The target was a JAB domain-containing protein from Nostoc.

Target sequence: MNLVNYIIAATDELPPITAQLYEYIFAANGVFIRAKRSFMEAMWPIGECEIRGLAEVEAYLRWEGEQIPFSFLNQMLVDAQSTHNEVLWYLWQETDWLMSKPEQLASPHSVTPVYHSLVNTDYEKALVEVHSHGDMRPFFSSQDNADEQGFRIYAVLGCVRSRPAISVRIGLAGYFCPIPAYMVFADFNNDLIEDTYEH

Starting nanobody, numbered sequentially along the chain: QVQLQESGGGLVQAGGSLRLSCAASGSISSINDMGWYRQAPGKQRELVAHSLKSGINVYADSVKGRFTISRDNAKNTVYLQMNSLKPEDTAVYYCNAYATDDDGKRGTYWGQGTQVTVSS

Folding the sequences together gives this model.
Amino acid sequence: MNLVNYIIAATDELPPITAQLYEYIFAANGVFIRAKRSFMEAMWPIGECEIRGLAEVEAYLRWEGEQIPFSFLNQMLVDAQSTHNEVLWYLWQETDWLMSKPEQLASPHSVTPVYHSLVNTDYEKALVEVHSHGDMRPFFSSQDNADEQGFRIYAVLGCVRSRPAISVRIGLAGYFCPIPAYMVFADFNNDLIEDTYEH
Amino acid sequence: QVQLQESGGGLVQAGGSLRLSCAASGSISSINDMGWYRQAPGKQRELVAHSLKSGINVYADSVKGRFTISRDNAKNTVYLQMNSLKPEDTAVYYCNAYATDDDGKRGTYWGQGTQVTVSS
Repeated sequence: MNLVNYIIAATDELPPITAQLYEYIFAANGVFIRAKRSFMEAMWPIGECEIRGLAEVEAYLRWEGEQIPFSFLNQMLVDAQSTHNEVLWYLWQETDWLMSKPEQLASPHSVTPVYHSLVNTDYEKALVEVHSHGDMRPFFSSQDNADEQGFRIYAVLGCVRSRPAISVRIGLAGYFCPIPAYMVFADFNNDLIEDTYEH
Repeated sequence: QVQLQESGGGLVQAGGSLRLSCAASGSISSINDMGWYRQAPGKQRELVAHSLKSGINVYADSVKGRFTISRDNAKNTVYLQMNSLKPEDTAVYYCNAYATDDDGKRGTYWGQGTQVTVSS
């Protein structure tokens, strides 16, 4: 059983995902990465290629969960407004969506979860990670790129005391795919929190 | 303002097919994403399928393999091909778009909805 597979799309019917971590797909219309976890499966392009005789494949996101109630985003914003430090949240779905602030070391410009001797079980459950950038714009920094390696949805809240804004992406193995906030958060109110997705 | 107009709903027997269309019109500078949500009586509105700017098509697990989303960007139109329909697919289907109007205002826009009824 391989950690990573490399698949050549000789037909547009790809085999089931069997790699432990992720798979690369070489297709007529590009190089793709794909992975599967609880509640989510995705495949998206990460590079260009044009190879005659290969099939084209179609990017997709399969979402098995419900969207996150917008009230969680409001709660995160209020919490971020109450401190000068960055804040980190994990969100996962059981019957309902649940959110936690893991034990964390935070400053005005960084936040890192504290791992205990065994396992951070909230991290293992998390489908969505959110952190705040205080008064700064909600960009993903190079440190965020380095830290955000797992197959998850990642988000940054910024401008929290002025015109709040959010940036949202899928992350996998150092590859990222921006997505709109309304795909993740139900009833997304762009007047309250601006989605930066178009950039 | 951006306006969305759905068409193609109706009554169909289980196992049948329908094709929904949604055209965007009005004061549009750009359209990023287009797609479909649905709401059955007594249930919350749920995602069905979305075609993202990045080229990713998003599907609810309940419809993958049966429904296919496509776009015609020249016509600002999104389509939903619905095959192998089940009574559980009975709902009002709403077109949804993330777009920028001519004043530069970005936001999510909703259509009026079109009824799909799947009889056993």

The structures and binding effects here were computed, so they are plausible guesses rather than measurements.

The first candidate, K53G+S54G in CDR2, was predicted to bind more loosely than the starting design. Both binder residues had only grazed the target's Y197, yet the double glycine gave no reliable pose. With so little contact to lose, extra loop flexibility was a possible cause.

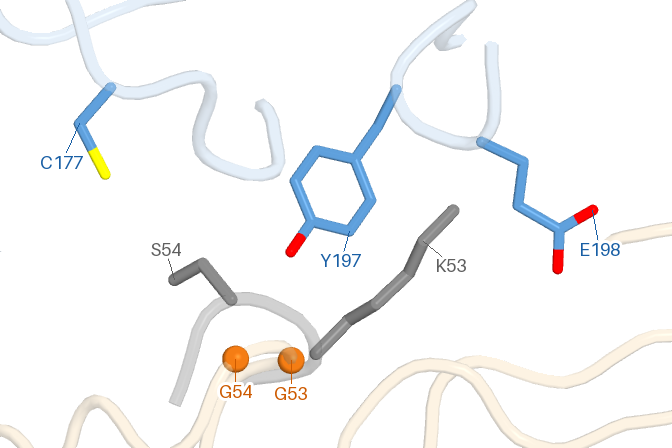
K53G+S54G laid onto the parent's pose near target C177, Y197 and E198, with old side chains gray, new ones orange and target residues blue. The close-ups each come from a single predicted structure, whose polar contacts are dashed; the discussion ignores those that don't recur across predictions.

Y59E, also in CDR2, came out far ahead of the starting design in the predictions. The binder's Y59 had made backbone hydrogen bonds with target L61 and W63. Glutamate kept them, and its side chain packed against target R62 and formed a salt bridge with it. Binder D61 gave up its own bridge to R62 but gained a backbone bond with W63, while salt bridges from binder K64 and R106 also disappeared. An acid directly on the paired strand seemed a better partner for that arginine, and this candidate became the parent sequence.

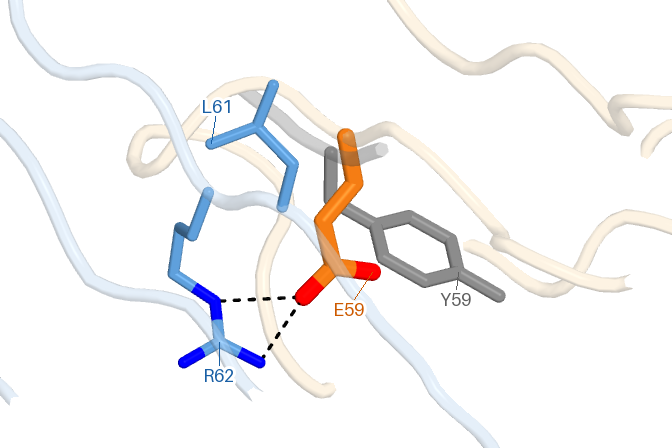
Y59E beside target L61 and R62.

D33N+E59Y was likely a far looser binder than the parent sequence, and the model could not place it with confidence. In CDR1, the binder's D33 had hydrogen bonded to target Y182 and H199, and asparagine removed its charge. E59Y took away the acid facing target R62. Since that merely restored the starting residue, which had supported a pose, D33N probably contributed to the damage.

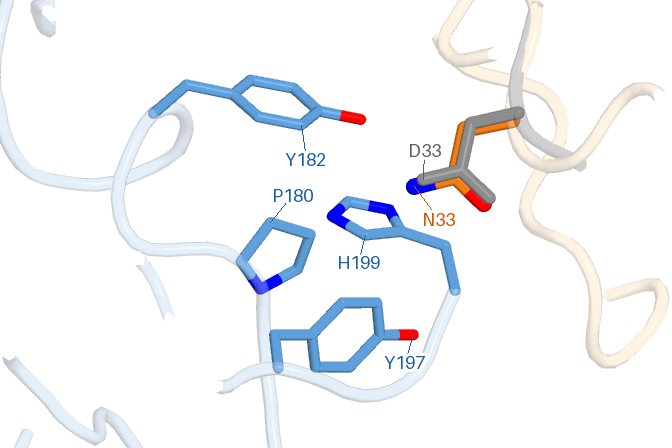
D33N laid onto the parent's pose among target P180, Y182, Y197 and H199.

The D33T substitution, made alone, seemed to hurt predicted binding badly. No dependable pose emerged. Threonine is neutral and branches close to the backbone, so it may have fitted awkwardly while failing to replace aspartate's bonds to target Y182 and H199.

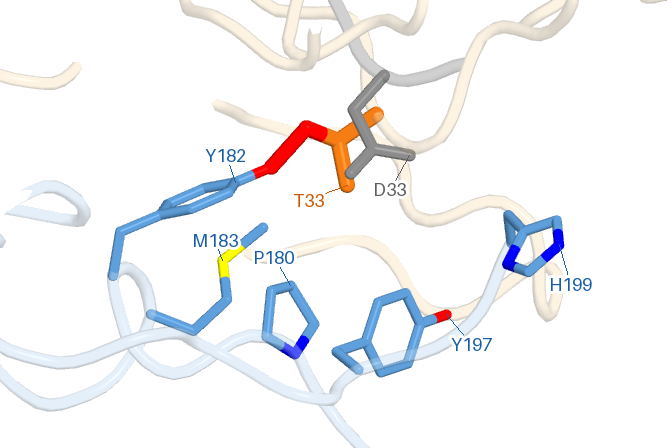
D33T with target P180, Y182, M183, Y197 and H199.

For Y98H in CDR3, computed binding was far lower than for the parent sequence. The binder's tyrosine had rested against target H199, whereas histidine packed against and hydrogen bonded to target Y182. Binder R106 picked up contact with H199, but D33 and K53 lost theirs. The new bond apparently did not make up for disturbing this cluster.

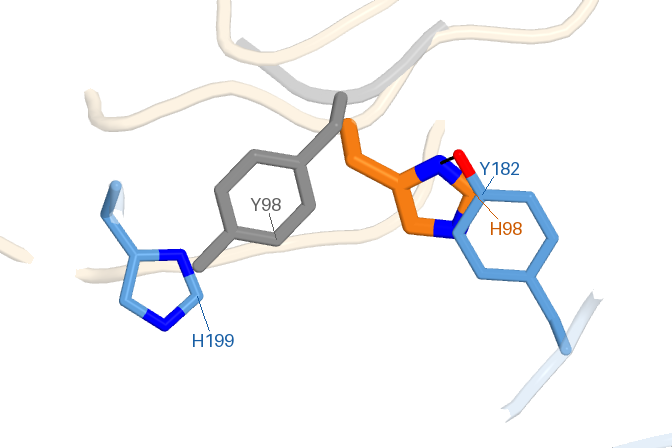
Y98H next to target Y182 and H199.

With Y98R in place, the binder was expected to hold the target far more loosely. Arginine traded the packing on target H199 for a salt bridge with E198, and the pose shifted. Binder R106 again met H199, but N32 and D33 lost touch with it, and framework L47 left target M183. The salt bridge seemed to come at the expense of the wider fit.

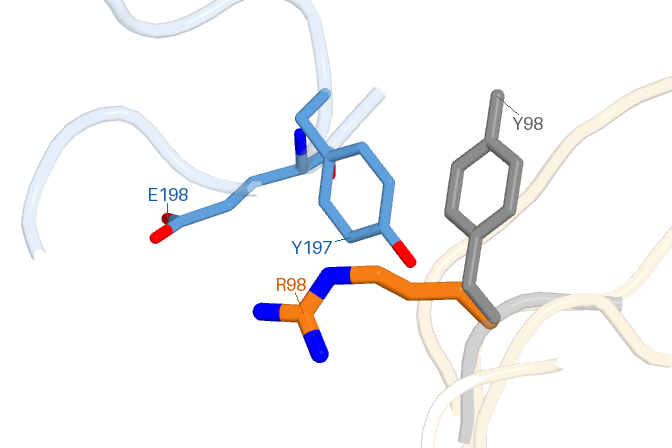
Y98R near target Y197 and E198, with the parent binder laid onto the new pose.

V58L in CDR2 finished far behind the parent sequence when modelled, with no trustworthy pose. The binder's valine had nestled against target L61 and M183. Leucine is also hydrophobic, but it is longer and less inclined to form a strand, so it may have crowded this patch or unsettled the backbone pairing on either side.

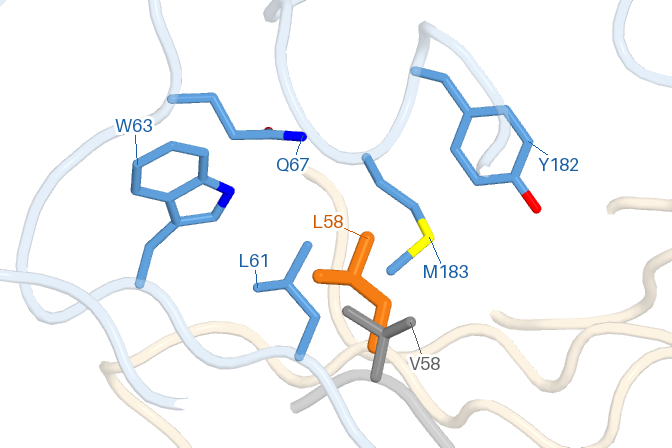
V58L among target L61, W63, Q67, Y182 and M183.

Y98L was probably a far weaker binder than the parent sequence. It removed the ring that lay against target H199, and the complex could not be modelled confidently. Together with the histidine and arginine results, this suggested that the position needed something of tyrosine's size and shape, beyond simple hydrophobicity.

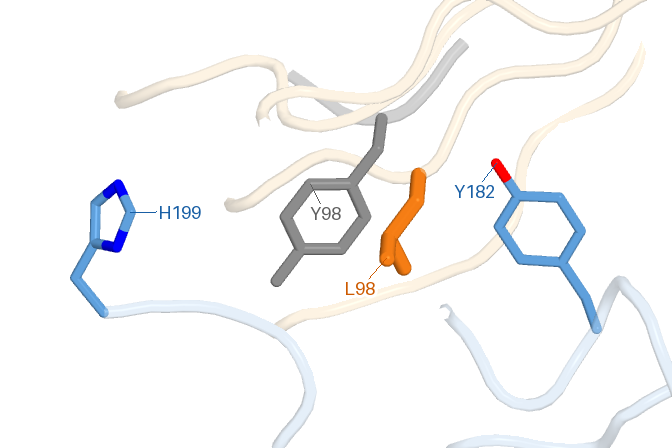
Y98L alongside target Y182 and H199.

The G55Q+Y98F pair appeared very harmful in the predictions and left the pose uncertain. The binder's G55, in CDR2, had only brushed target A59, while Y98 had packed against target H199. Phenylalanine kept the ring and dropped the hydroxyl, but glutamine also replaced a glycine that may have shaped the loop, so this did not establish that the hydroxyl mattered.

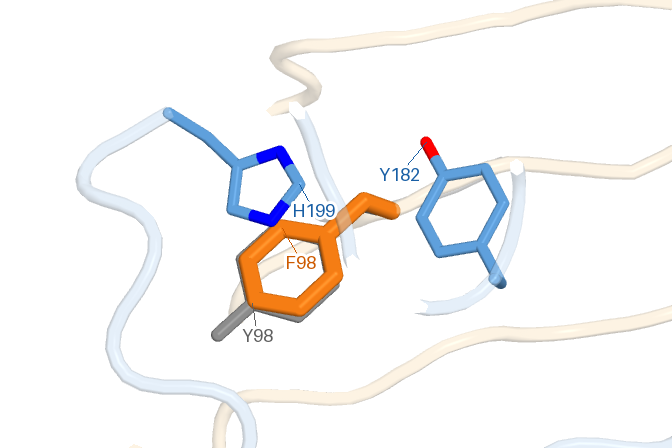
Y98F with target Y182 and H199.

For D33L, predicted binding fell sharply, again without a reliable pose. Leucine could not reproduce the side-chain hydrogen bonds to target Y182 and H199, and it added bulk. Like asparagine and threonine, it seemed to occupy aspartate's space without supplying an equivalent interaction.

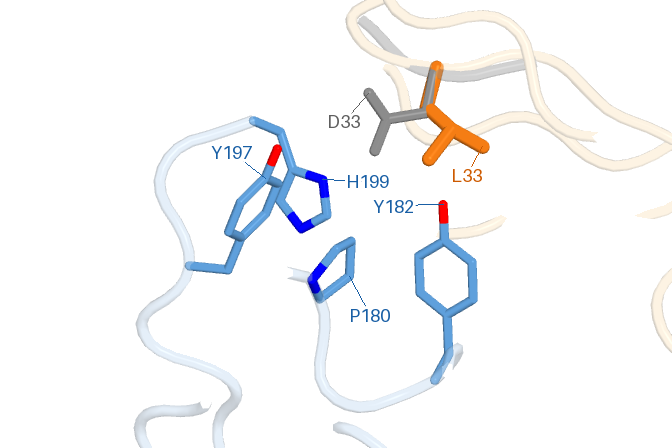
D33L laid onto the parent's pose by target P180, Y182, Y197 and H199.

Once N57D+Y98N was introduced, the binder was predicted to bind far more loosely, and no convincing complex was found. In CDR2, the binder's N57 had hydrogen bonded to target E58 and paired its backbone with A59 and L61. Aspartate would put a negative charge beside that glutamate, while Y98N removed the ring against target H199. Either could have been responsible.

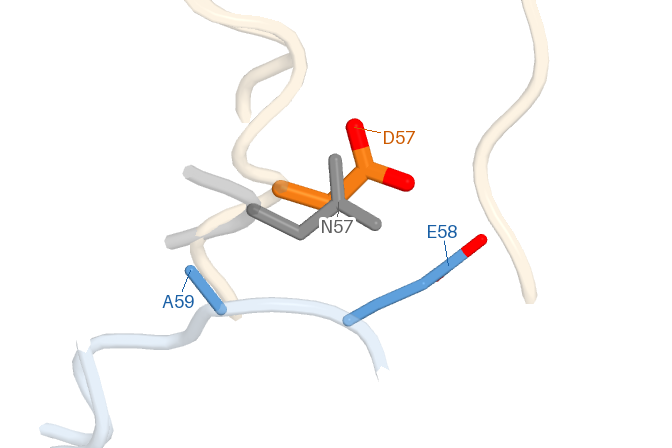
N57D laid onto the parent's pose beside target E58 and A59.

I56L in CDR2 came out ahead of the parent sequence in the modelling. Leucine packed against target A59 and Y60 just as isoleucine had, and framework R45 gained a salt bridge with target D187. Moving the side-chain branch outward may have eased the fit, although the unchanged local contacts did not explain the gain. I56L joined Y59E in the parent sequence.

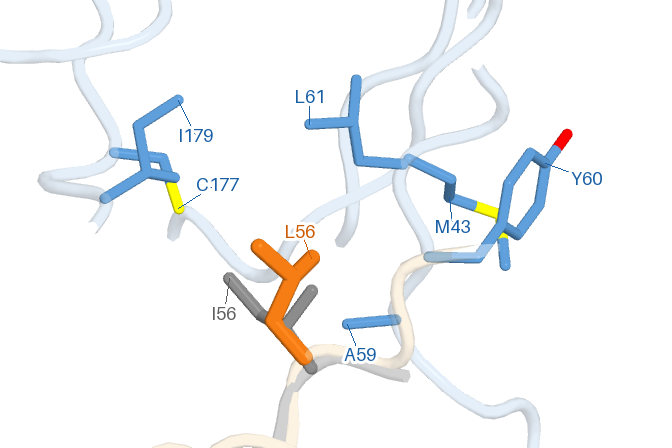
I56L among target M43, A59, Y60, L61, C177 and I179.

G55M was likely far looser than this new parent sequence. Methionine only skimmed target A59, as glycine had, and binder L47 lost its packing on target M183. These contacts hardly accounted for so large a drop. The CDR2 turn may have needed a backbone shape that glycine adopts easily, which would also fit the earlier result with G55Q+Y98F.

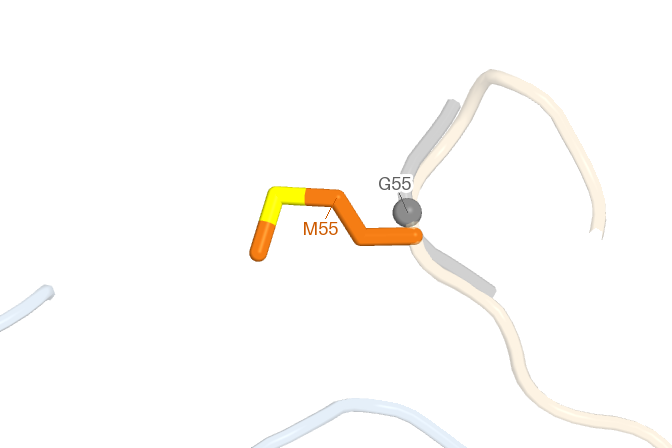
G55M, with no target residue close enough to be drawn.

The D33A+K53D pair seemed to help predicted binding greatly. In the binder's CDR1, alanine gave up the hydrogen bonds to target Y182 and H199 but still packed against Y182. In CDR2, aspartate kept the contact that lysine had made with H199 and added a hydrogen bond to target Y197. Around them, binder N32 moved from H199 to Y197, L52 reached target M183 and framework Y37 bonded to target Q67, while H50 left Y182 and Y98 left H199.

An acid at binder position 33 was therefore not essential in this setting. Perhaps small alanine left room for the target's tail to settle differently, with D53 providing a new polar anchor. Neither substitution was tried alone, so the credit belonged to the pair, and both entered the parent sequence.

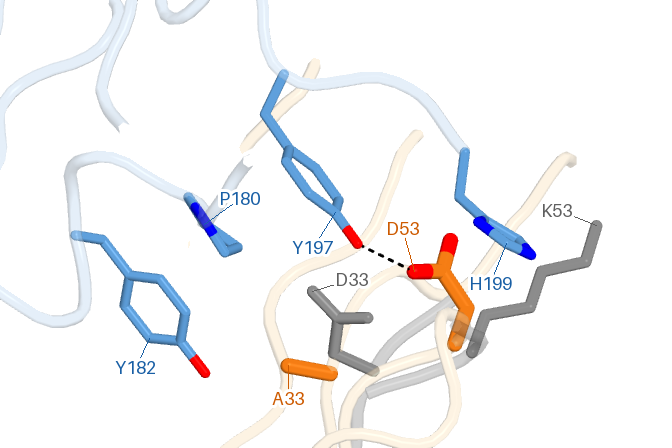
D33A+K53D with target P180, Y182, Y197 and H199.

For L56R, expected binding was far lower, and the pose became unreliable. The binder's leucine had lain against target A59 and Y60. A long, charged side chain was presumably ill suited to a spot that had accommodated both isoleucine and leucine.

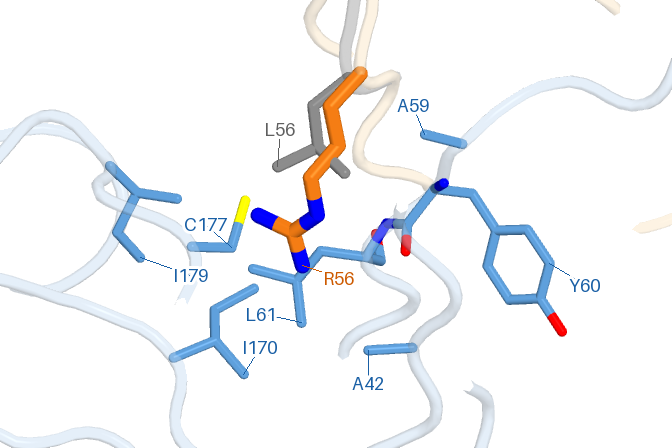
L56R laid onto the parent's pose among target A42, A59, Y60, L61, I170, C177 and I179.

With N32K in CDR1, the binder was predicted to bind about as before. Lysine kept asparagine's packing on target Y197 and added a salt bridge with E198, and binder L52 gained contact with target I179. Such a bridge may earn little once both charges shed water and the lysine loses mobility. The parent sequence kept N32.

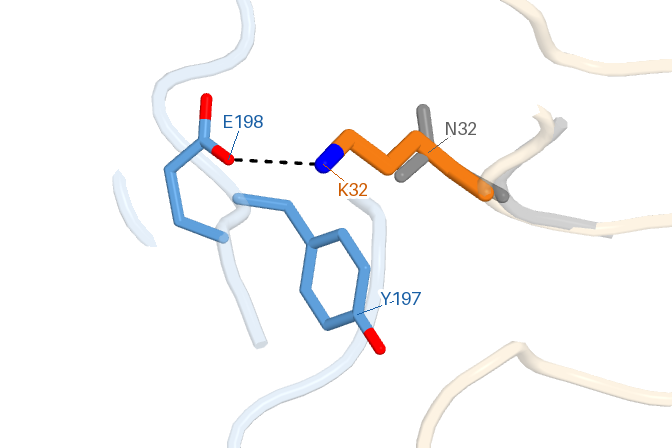
N32K beside target Y197 and E198.

L52Y in CDR2 landed far behind the parent sequence in the predictions and could not be docked with confidence. The binder's leucine had packed against target P180 and M183. Tyrosine's larger, rigid ring and polar tip probably did not fit that hydrophobic space.

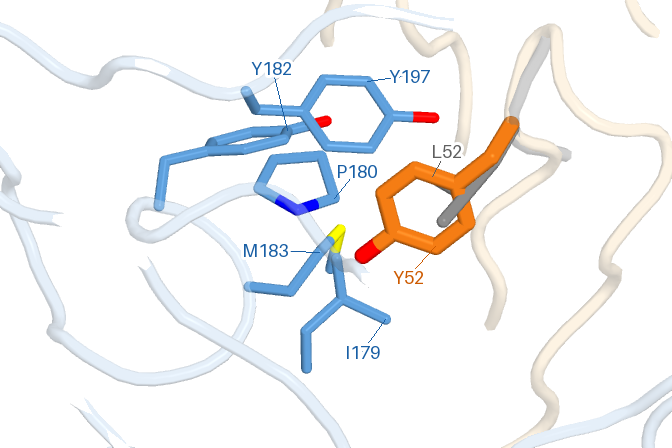
L52Y laid onto the parent's pose among target I179, P180, Y182, M183 and Y197.

D53Y was likely a looser binder than the parent sequence. Tyrosine lost aspartate's hydrogen bond to target Y197 and made only glancing contact with H199. Binder H50, Y98 and R106 found new contacts, but A33 left target Y182, L52 left M183, and Y98 lost its bond to N190. This supported a role for the short acid in organizing the region, and D53 was retained.

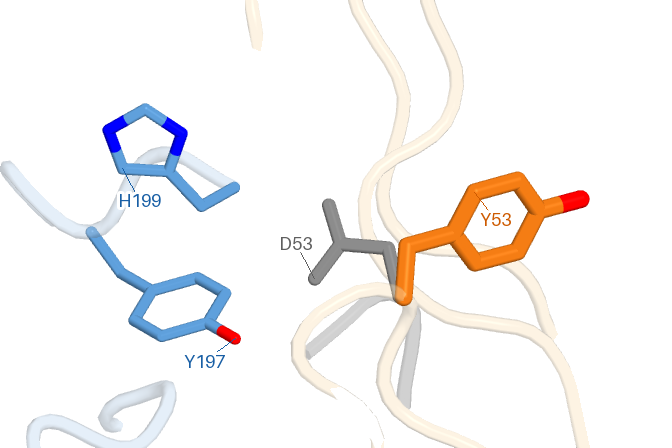
D53Y near target Y197 and H199.

The best design was thus D33A+K53D+I56L+Y59E, predicted to bind far better than the starting nanobody and modelled with a confident interface.

Final sequence: QVQLQESGGGLVQAGGSLRLSCAASGSISSINAMGWYRQAPGKQRELVAHSLDSGLNVEADSVKGRFTISRDNAKNTVYLQMNSLKPEDTAVYYCNAYATDDDGKRGTYWGQGTQVTVSS

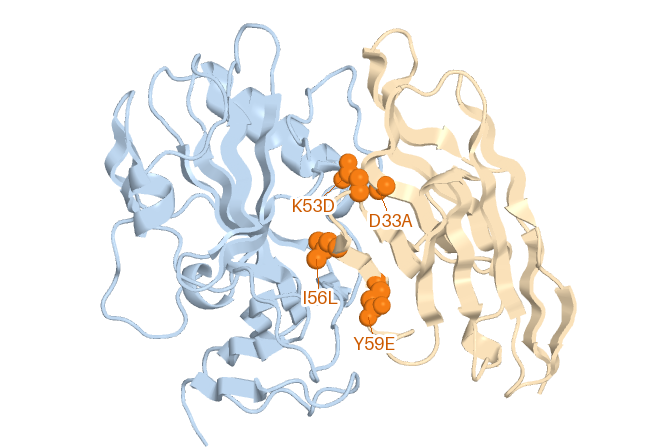
The whole final complex, with the target pale blue, the binder pale orange and side chains that differ from the start as orange spheres.

Overall, the predictions favored a binder whose CDR2 paired backbone to backbone with target A59, L61 and W63. Along that strand, they favored leucine at binder position 56 against target A59 and Y60, asparagine at 57 facing E58, compact valine at 58 against L61 and M183, and glutamate at 59 for R62. Near the target's C-terminus, they favored leucine at binder position 52 against P180 and M183, and small alanine at 33 against Y182 combined with aspartate at 53 bonding to Y197. Tyrosine stayed the preferred residue at binder position 98, where it ended up packing against target P180 and Y182 and hydrogen bonding to N190 and D195.

The predictions argued against replacing binder G55 or Y98, putting glycines at both 53 and 54, adding bulk at 52, 53 or 58, placing arginine at 56, or using threonine, leucine and probably asparagine at 33. Reaching for target E198 with a new positive charge brought no predicted benefit from either binder position 32 or 98.